Designing a minibinder for a Coat F domain-containing protein

The target was the Coat F domain-containing protein from Bacillales.

Target sequence: MYPYYFYRVNNWGQVLTLLQQSLYAEQMVCSYTSELYHIPETQNLTGLNDMHRQLIPASYHRVTATGSAQRLVNGEQQQTIINTLSACINNAAQRDEAVDKGLQVMEENINAEYKGAVQTAMQWQEYAKAYLSQAKEAVQNMGMAVPDGSGQENGGASYE

Starting binder sequence: MDLEELLDSDSDLSFEEIAELFFEVVEIVEDLDDDDDEDDEEILELAFQIFLKLFKKLKELGKKSKSKVSSSFYDHYEKKQKKKEEE

The predicted pose of the binder on its target:
């Protein structure tokens, strides 16, 4: 654990990688759900529009969070960039809850021949959420090393 | 560029143009409310088609320069947040 602190403070690369993986998983959600606009309208896709209404801003905030993390990796360690990173992660995570509900409604109502695509999208959505949650935790852990004094007062052994 | 023109166009877009258009799509979907259900569904379907096209262009540009794509979105976001705070 000893020189480990400095590593955690400087490890924005981990945050960037997790966000990139989350964004890739979300792109797969988009791929599988975009095909559903081609099915007959008589099947009436309850949940699809509500899901996409939330997925679009969730994606925007994921891309913006990735950009914030990339700047931090490039050495631009400014508090405003860290604040934007955190805000975008939180916004995307909040919208993911509504995306989940929309996907659930779709899976419950769509005909059996199309359920596979929705179920695959739901699986990718779980990956997208897991990576985003890990990125959020990594940012929080980096914040504990920020010099307000509390994270360094007791040395490495006092992390809770 | 008008959002409907994006659907019909195969033009090259800069990173800044993609960021601006993406944000415009986000504003459209976030400004939808329940007072006009017919328009909301049509607008949302169009917005998602535009979003998919922007996402595809972003992915293609990202293969060439991942860091530039991400940095342009941060810059655009910061400009929009500053503008909101000044209002």
């Amino acid at each position: 654990m000893y020189p480990y602190y400095f590593y955690r403070v400087n490890n924005w690369g981990q945050v960037l990688t997790l966000l990139q993986q989350s964004l890739y998983a979300e792109q797969m959600v988009c791929s599988y759900t975009s095909e559903l606009y081609h099915i007959p309208e008589t099947q009436n896709l309850t949940g699809l529009n509500d899901m996409h209404r939330q997925l679009i801003p969730a994606s925007y905030h994921r891309v913006t969070a990735t950009g914030s993390a990339q700047r931090l990796v490039n050495g631009e360690q400014q508090q405003t960039i860290i604040n934007t990173l955190s805000a975008c992660i939180n916004n995307a995570a909040q919208r993911d809850e509504a995306v989940d509900k929309g996907l659930q409604v779709m899976e419950e109502n769509i005909n059996a021949e199309y359920k596979g695509a929705v179920q695959t999208a739901m699986q990718w959505q779980e990956y997208a959420k897991a990576y985003l949650s890990q990125a959020k935790e990594a940012v929080q852990n980096m914040g504990m090393a920020v010099p307000d004094g509390s994270g360094q007062e007791n040395g490495g052994a006092s992390y809770e | 560029m008008d959002l409907e023109e994006l659907l019909d166009s195969d033009s090259d877009l800069s990173f800044e143009e993609i960021a601006e258009l993406f944000f415009e799509v986000v504003e459209i979907v976030e400004d939808l409310d329940d007072d006009d259900d017919e328009d909301d569904e049509e607008i949302l379907e169009l917005a998602f088609q535009i979003f998919l096209k922007l996402f595809k262009k972003l992915k293609e540009l990202g293969k060439k320069s991942k860091s530039k794509v991400s940095s342009s979105f941060y810059d655009h976001y910061e400009k929009k947040q500053k503008k909101k705070e000044e209002e």

Every structure and binding outcome here was predicted by computation, and none has experimental support.

The first mutant changed Tyr77 to Val and Glu78 to Thr in the binder's fourth helix. Tyr77 had rested against the target's Tyr60, Thr64, Thr84 and Cys88, and Glu78 had hydrogen-bonded to Thr84. The mutant was predicted to lose affinity relative to the reference, meaning the best design so far, here the starting one. Neither new residue kept a steady contact, and the binder shifted. The shorter side chains probably could not reach this patch.

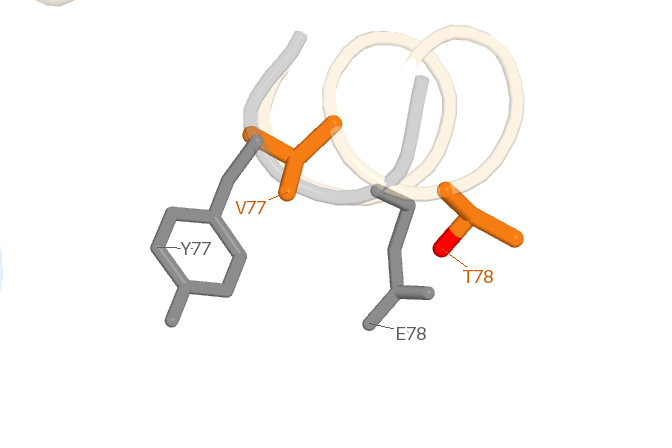
Tyr77 to Val and Glu78 to Thr, with the old binder overlaid on the new pose, old side chains gray and new ones orange; target residues, blue in other close-ups, are too distant to appear. Throughout, dashed lines are the polar contacts of just the one model drawn; the text goes by what most predictions agree on, which may be fewer bonds.

Next, Ala47 in the binder's third helix, which only grazed the target's Ile56, was changed to Gly. With this change, the computed verdict was impaired binding. Glycine still grazed Ile56, but the backbone hydrogen bond from binder Leu32 to target Arg53 disappeared. Glycine favors helices much less than alanine does, so it may have loosened this one.

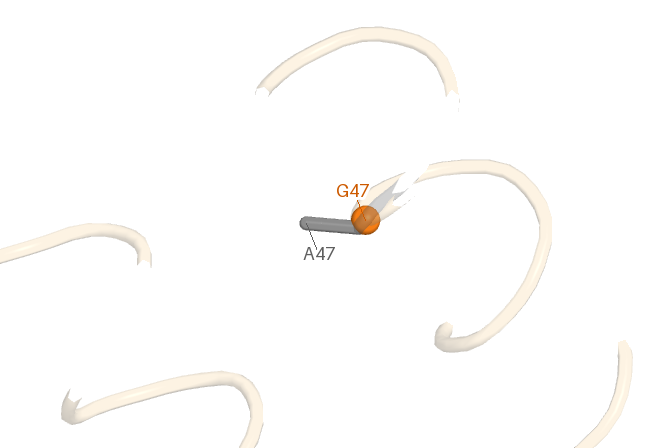
Ala47 to Gly, with no target residue near enough to show.

Binder Phe48 to Tyr came together with Tyr74 to Arg. Phe48, in the third helix, had touched the target's Ser34, Tyr37, His52 and Ile56, while Tyr74, in the fourth, had covered Gly67, Ser68, Arg71, Ile81 and Thr84. The pair severely compromised predicted affinity, and no reliable pose emerged. Burying a hydroxyl could have been costly, as could placing a positive charge beside target Arg71.

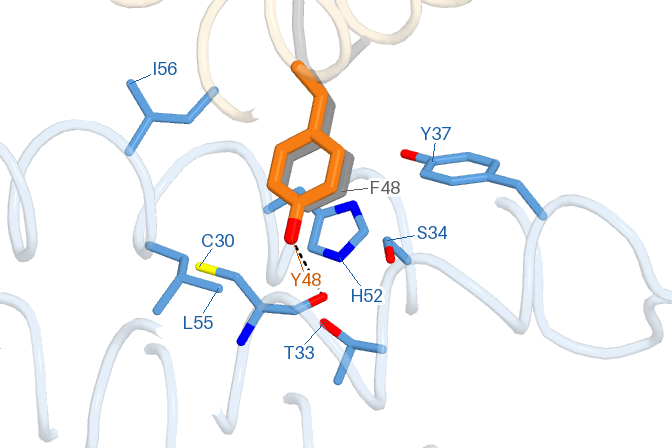
Phe48 to Tyr, among target residues including Ser34, Tyr37, His52 and Ile56.

Glu45 to Asn altered a third-helix residue that leaned on the target's Tyr37. This binder was predicted to be on par with the reference, which was kept. Asparagine leaned on the same ring, and binder Asp33 gained a backbone hydrogen bond to target Arg53. The contact with Tyr37 apparently needed no negative charge.

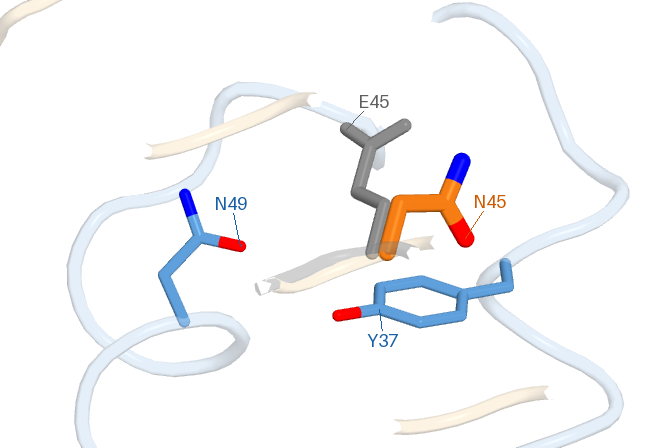
Glu45 to Asn, beside the target's Tyr37 and Asn49.

Its neighbor Leu44, which lay against the target's Asn49 and Arg53, was changed to Glu. The mutant's modelled binding underperformed the reference. Glutamate formed a salt bridge with Arg53 but let go of Asn49. A charged group is costly to draw out of water, and the bridge probably did not repay the loss of leucine's nonpolar packing.

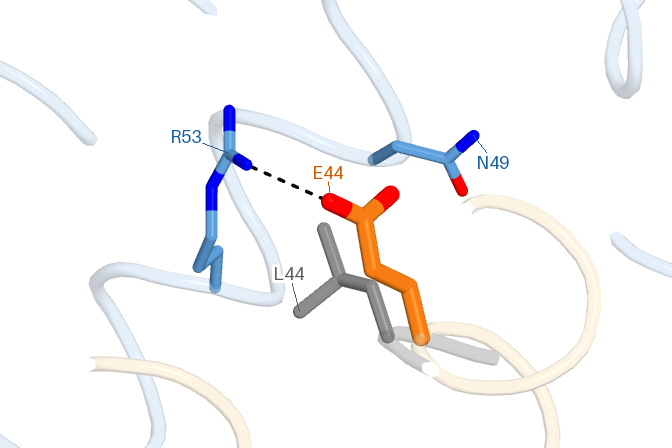
Leu44 to Glu, beside the target's Asn49 and Arg53.

A turn earlier in that helix, Glu41 to Gln replaced a residue that just brushed the target's Asn49. The mutant kept about the same predicted affinity and was not adopted. Glutamine brushed Asn49 too, suggesting that charge mattered little at this edge. The hydrogen bond from binder Leu32 to target Arg53 vanished, here without evident cost.

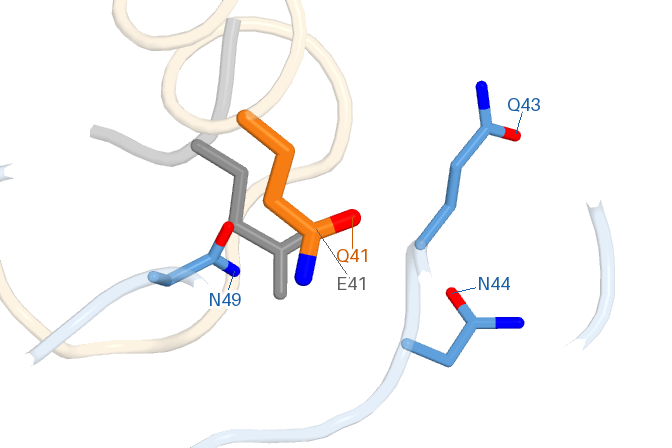
Glu41 to Gln, near the target's Gln43, Asn44 and Asn49.

Asp33 to Ser, in a binder loop, was paired with Lys66 to Arg in the fourth helix. The old residues had scarcely reached the target's Arg53 and Gln20, respectively. The computed verdict was essentially no change, and the reference stayed. Arg66 settled against Gln20, and Ser33 gained a backbone hydrogen bond to Arg53 while binder Leu32 lost its own, perhaps an even trade.

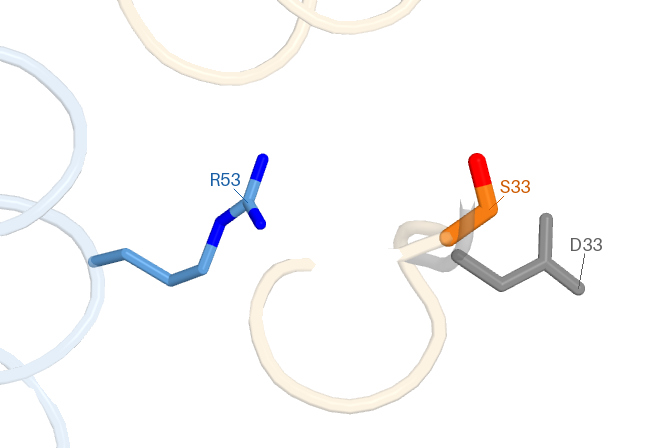
Asp33 to Ser, beside the target's Arg53.

Back in the third helix came Phe51 to Met and Leu52 to Phe. Phe51 had contacted the target's Cys30, Ile56 and Ser59, and Leu52 its Ser34. These changes compromised predicted affinity. Met51 kept only Ile56, Phe52 met the target's Cys30 and Ser31, and binder Val26 lost Ile56. A ring at position 52 seemingly could not stand in for one at 51, though neither change was tested alone.

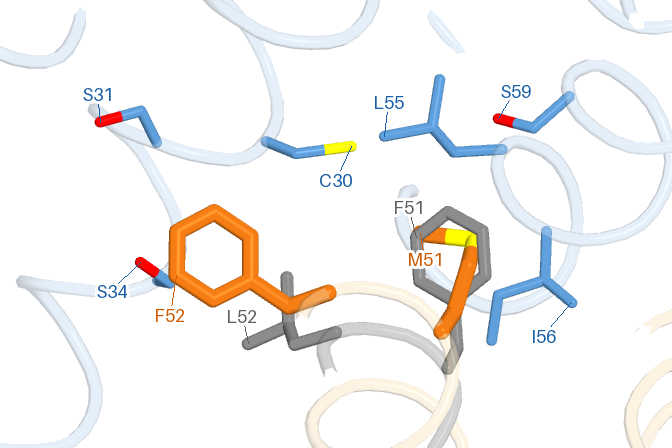
Phe51 to Met and Leu52 to Phe, among target residues including Cys30, Ser31, Ser34, Ile56 and Ser59.

In the binder's second helix, Phe22 to Leu was combined with Glu30 to Asp. Phe22 had sat against the target's Ser59 and Tyr60, and Glu30 had formed a salt bridge with its Arg95. The prediction was a poorer binder than the reference. Asp30 preserved the bridge, but Leu22 touched only Tyr60, and binder Val26 lost target Ile56. Leucine may have lacked the reach this site needed.

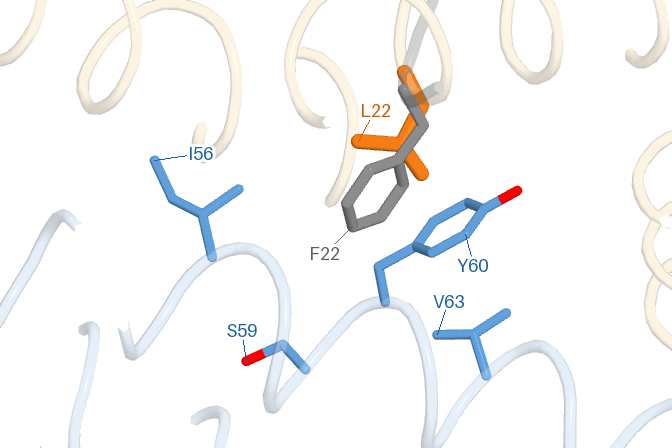
Phe22 to Leu, facing the target's Ile56, Ser59, Tyr60 and Val63.

Phe22 to Met was then combined with Glu30 to Asp, starting from those same contacts. This mutant's modelled binding outperformed the reference, and both changes were carried forward. Met22 reached the target's Tyr60 and Val63, and the salt bridge held. The binder shifted, bringing its Phe15 onto target Val63 and Gly67 while giving up some other contacts. Only position 22 distinguished this mutant from the previous one, so methionine's longer, flexible chain probably fitted better than branched leucine. The contribution of Asp30 remained unknown.

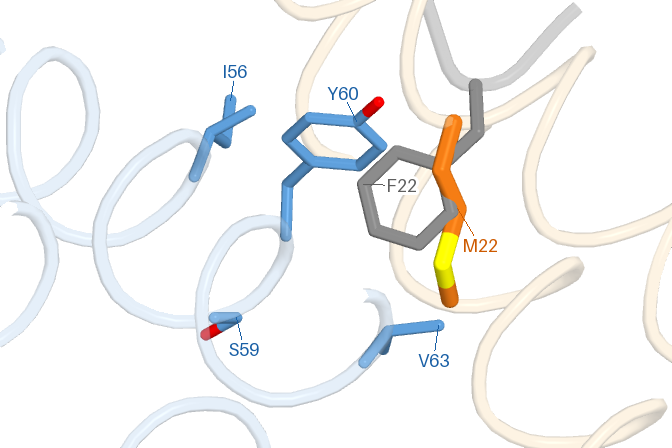
Phe22 to Met, facing the target's Ile56, Ser59, Tyr60 and Val63.

On this new reference came Phe48 to Lys and Phe73 to Glu. Binder Phe48 had nestled among the target's Cys30, Ser34, His52 and Ile56, whereas Phe73, in the fourth helix, had no lasting contact in this pose. The mutant was predicted to lose a great deal of affinity. The binder moved, Lys48 retained only His52, and Glu73 found no steady partner. A charge probably suited the partly nonpolar pocket badly, although Glu73 may have shared the blame.

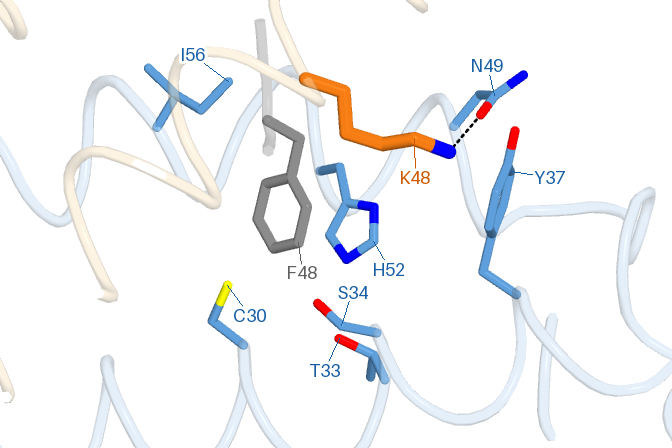
Phe48 to Lys, among target residues including Cys30, Ser34, His52 and Ile56.

Ser71 to Asn altered another fourth-helix residue without a steady target contact. With it, the computed verdict was greatly impaired binding. Asparagine made no steady contact either, yet the pose changed and binder Phe15 left the target's Val63 and Gly67. The contacts at position 71 did not explain so large an effect.

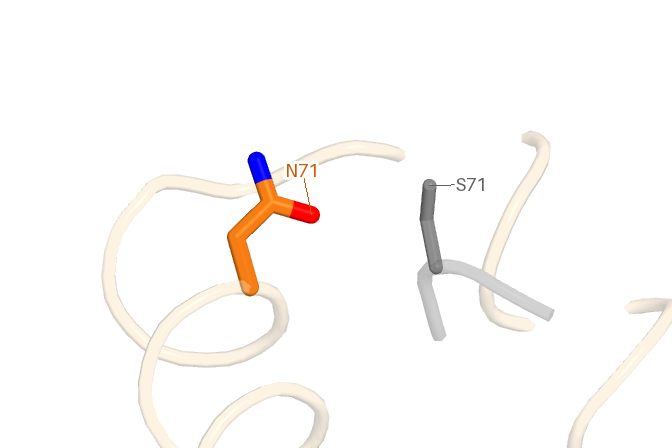
Ser71 to Asn, with the old binder overlaid on the new pose and no target residue near enough to show.

Val29 to Pro, in the second helix, accompanied Phe48 to Ile. Val29 had touched the target's Arg53 and Ile56, and Phe48 its Cys30, Ser34, His52 and Ile56. The pair sharply reduced predicted affinity. Both new residues kept those partners, but the binder shifted and its Phe15 again came away. Proline lacks the backbone hydrogen that a helix uses for bonding, so distortion was a plausible cause, though isoleucine's shape could also have mattered.

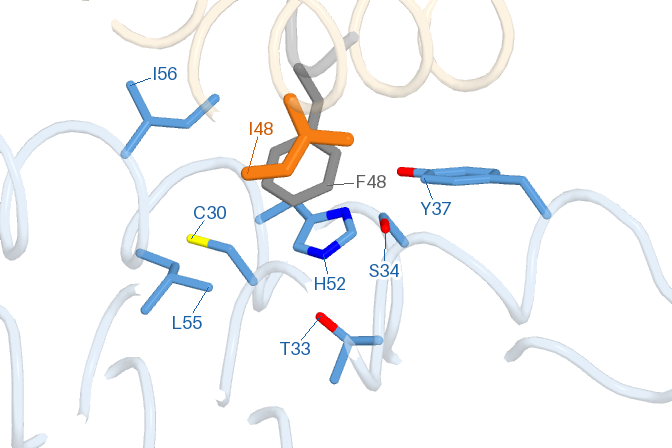
Phe48 to Ile, among target residues including Cys30, Ser34, His52 and Ile56.

Binder Phe48 to Leu was then tried alone in that same pocket. The prediction was a better binder, and it became the reference. Leucine kept the ring's partners and added target Tyr37. In the adjusted pose, binder Glu41 met Tyr37, Leu44 met target His52, and Glu45 hydrogen-bonded to target His38, although the salt bridge to target Arg95 was lost. A smaller nonpolar side chain may have let the third helix seat more snugly.

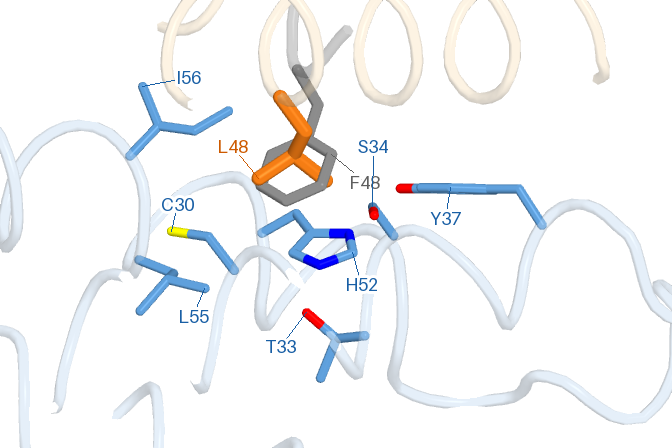
Phe48 to Leu, among target residues including Cys30, Ser34, Tyr37, His52 and Ile56.

The following mutant changed binder Leu48 to Phe and Glu78 to Ile. Leu48 had held the contacts just described, while Glu78 by now had no steady partner. Modelled binding fell far short of the reference. Phe48 kept leucine's partners and added target Leu55, Ile78 stayed unengaged, and binder Glu41 lost target Tyr37. Restoring the ring probably undid the previous gain, and the size of the drop hinted that Ile78 carried a cost too.

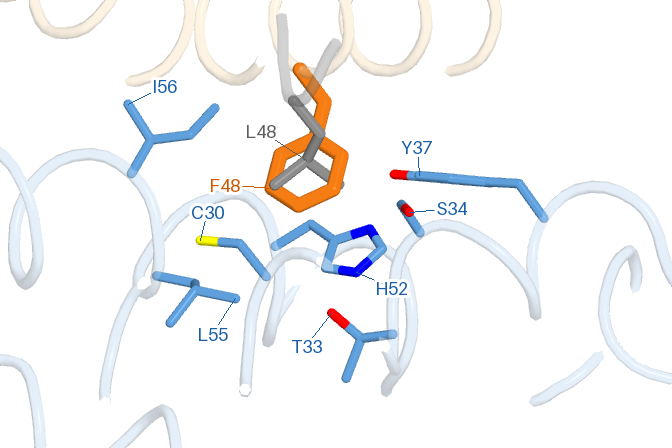
Leu48 to Phe, among target residues including Cys30, Tyr37, His52, Leu55 and Ile56.

Asp36 to Lys reversed a charge in the binder's loop, where aspartate had lightly touched the target's Asn49. The mutant lost predicted affinity. Lysine made no lasting contact, and the pose shifted. A positive charge may have weakened this acidic loop's attraction to the region around target Arg53.

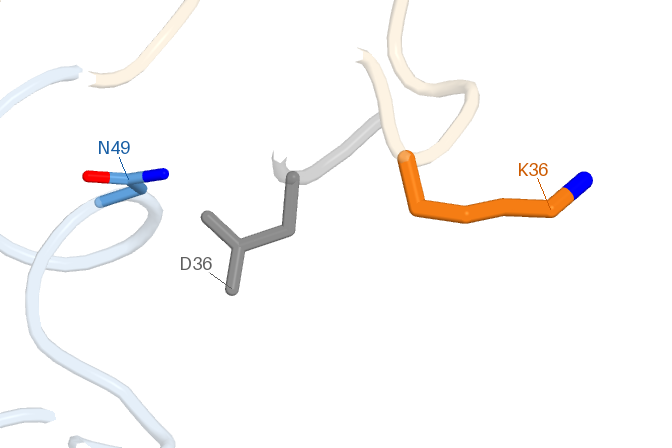
Asp36 to Lys, near the target's Asn49.

Asp35 to Pro, in the same loop, came with Ser70 to Tyr in the fourth helix. Asp35 had skimmed the target's Arg53, and Ser70 had no steady contact. The computed verdict was improvement, and this mutant became the reference. Pro35 lay against the target's Asn49 and Arg53, with a backbone hydrogen bond to Asn49, and Tyr70 covered its Val63 and Thr66. As the binder shifted, its Phe73 returned to target Tyr60 and Val63, while its Phe15 and Met22 left Val63. Proline may have steadied the loop and tyrosine filled a gap, but their effects could not be separated.

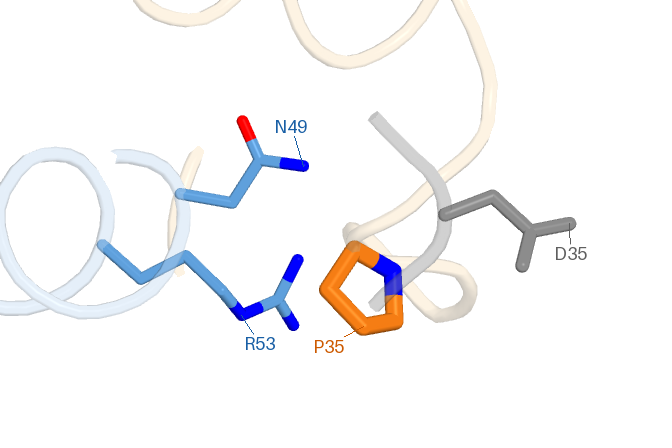
Asp35 to Pro, beside the target's Asn49 and Arg53.

Ser71 to Asn was tried on this reference as well, where binder Ser71 now made a backbone hydrogen bond to the target's Arg71. The change heavily compromised predicted affinity. Asparagine lost that bond and merely brushed the target's Gly67, Gln70, Arg71 and Asn74, and binder Glu45 lost its bond to target His38. The larger side chain may have hindered the helix's close approach.

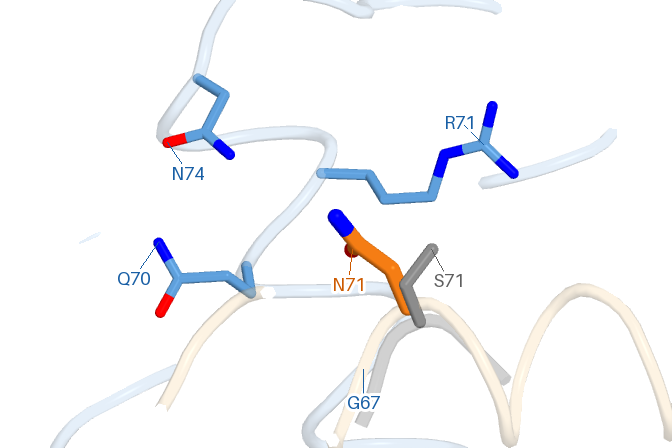
Ser71 to Asn, near the target's Gly67, Gln70, Arg71 and Asn74.

The best design overall therefore carried Phe22 to Met, Glu30 to Asp, Asp35 to Pro, Phe48 to Leu and Ser70 to Tyr. It was predicted to bind far better than the starting binder, with a confidently modelled interface.

Final binder sequence: MDLEELLDSDSDLSFEEIAELMFEVVEIVDDLDDPDDEDDEEILELALQIFLKLFKKLKELGKKSKSKVYSSFYDHYEKKQKKKEEE

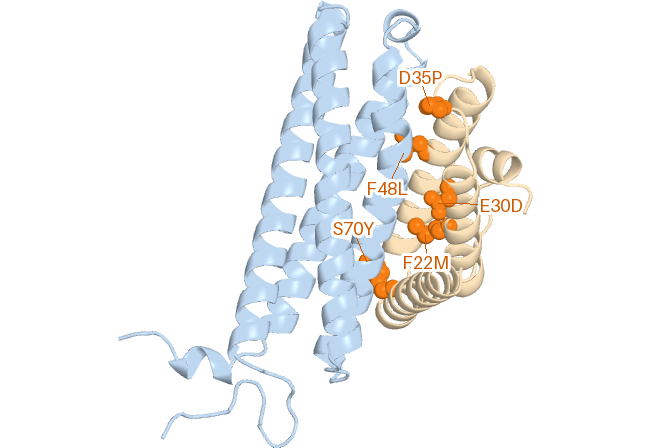
The whole final complex, with the target pale blue, the binder pale orange and side chains that differ from the start as orange spheres.

So what did this target want from a binder? The predictions favored nonpolar packing along the target helix bearing Ile56, Tyr60 and Val63, supplied by the binder's Val25, Val26, Val29, Leu48, Phe51 and Phe55. They also favored an aromatic face on the fourth helix, where Tyr70, Phe73, Tyr74 and Tyr77 spread from the target's Tyr60 and Val63 to its Ile81, Thr84 and Cys88. Polar links completed the interface, joining the binder's loop backbone to target Asn49 and Arg53, its Glu45 to His38, its Ser71 and Asp75 to Arg71, and its Glu78 to Thr84.

Within the binder, the predictions preferred leucine at 44 and 48, a small serine at 71, and methionine over leucine at 22, although Met22 was not a main contact in the final pose. Proline at 35 and tyrosine at 70 were favored as a pair, and positions 33, 41, 45 and 66 tolerated polar swaps in the starting design. The predictions argued against a negative charge at 44, lysine at 36, glycine at 47 and asparagine at 71. On the less certain evidence of paired changes, they also discouraged proline within the second helix, lysine or tyrosine at 48, and giving up the rings at 51, 73, 74 and 77.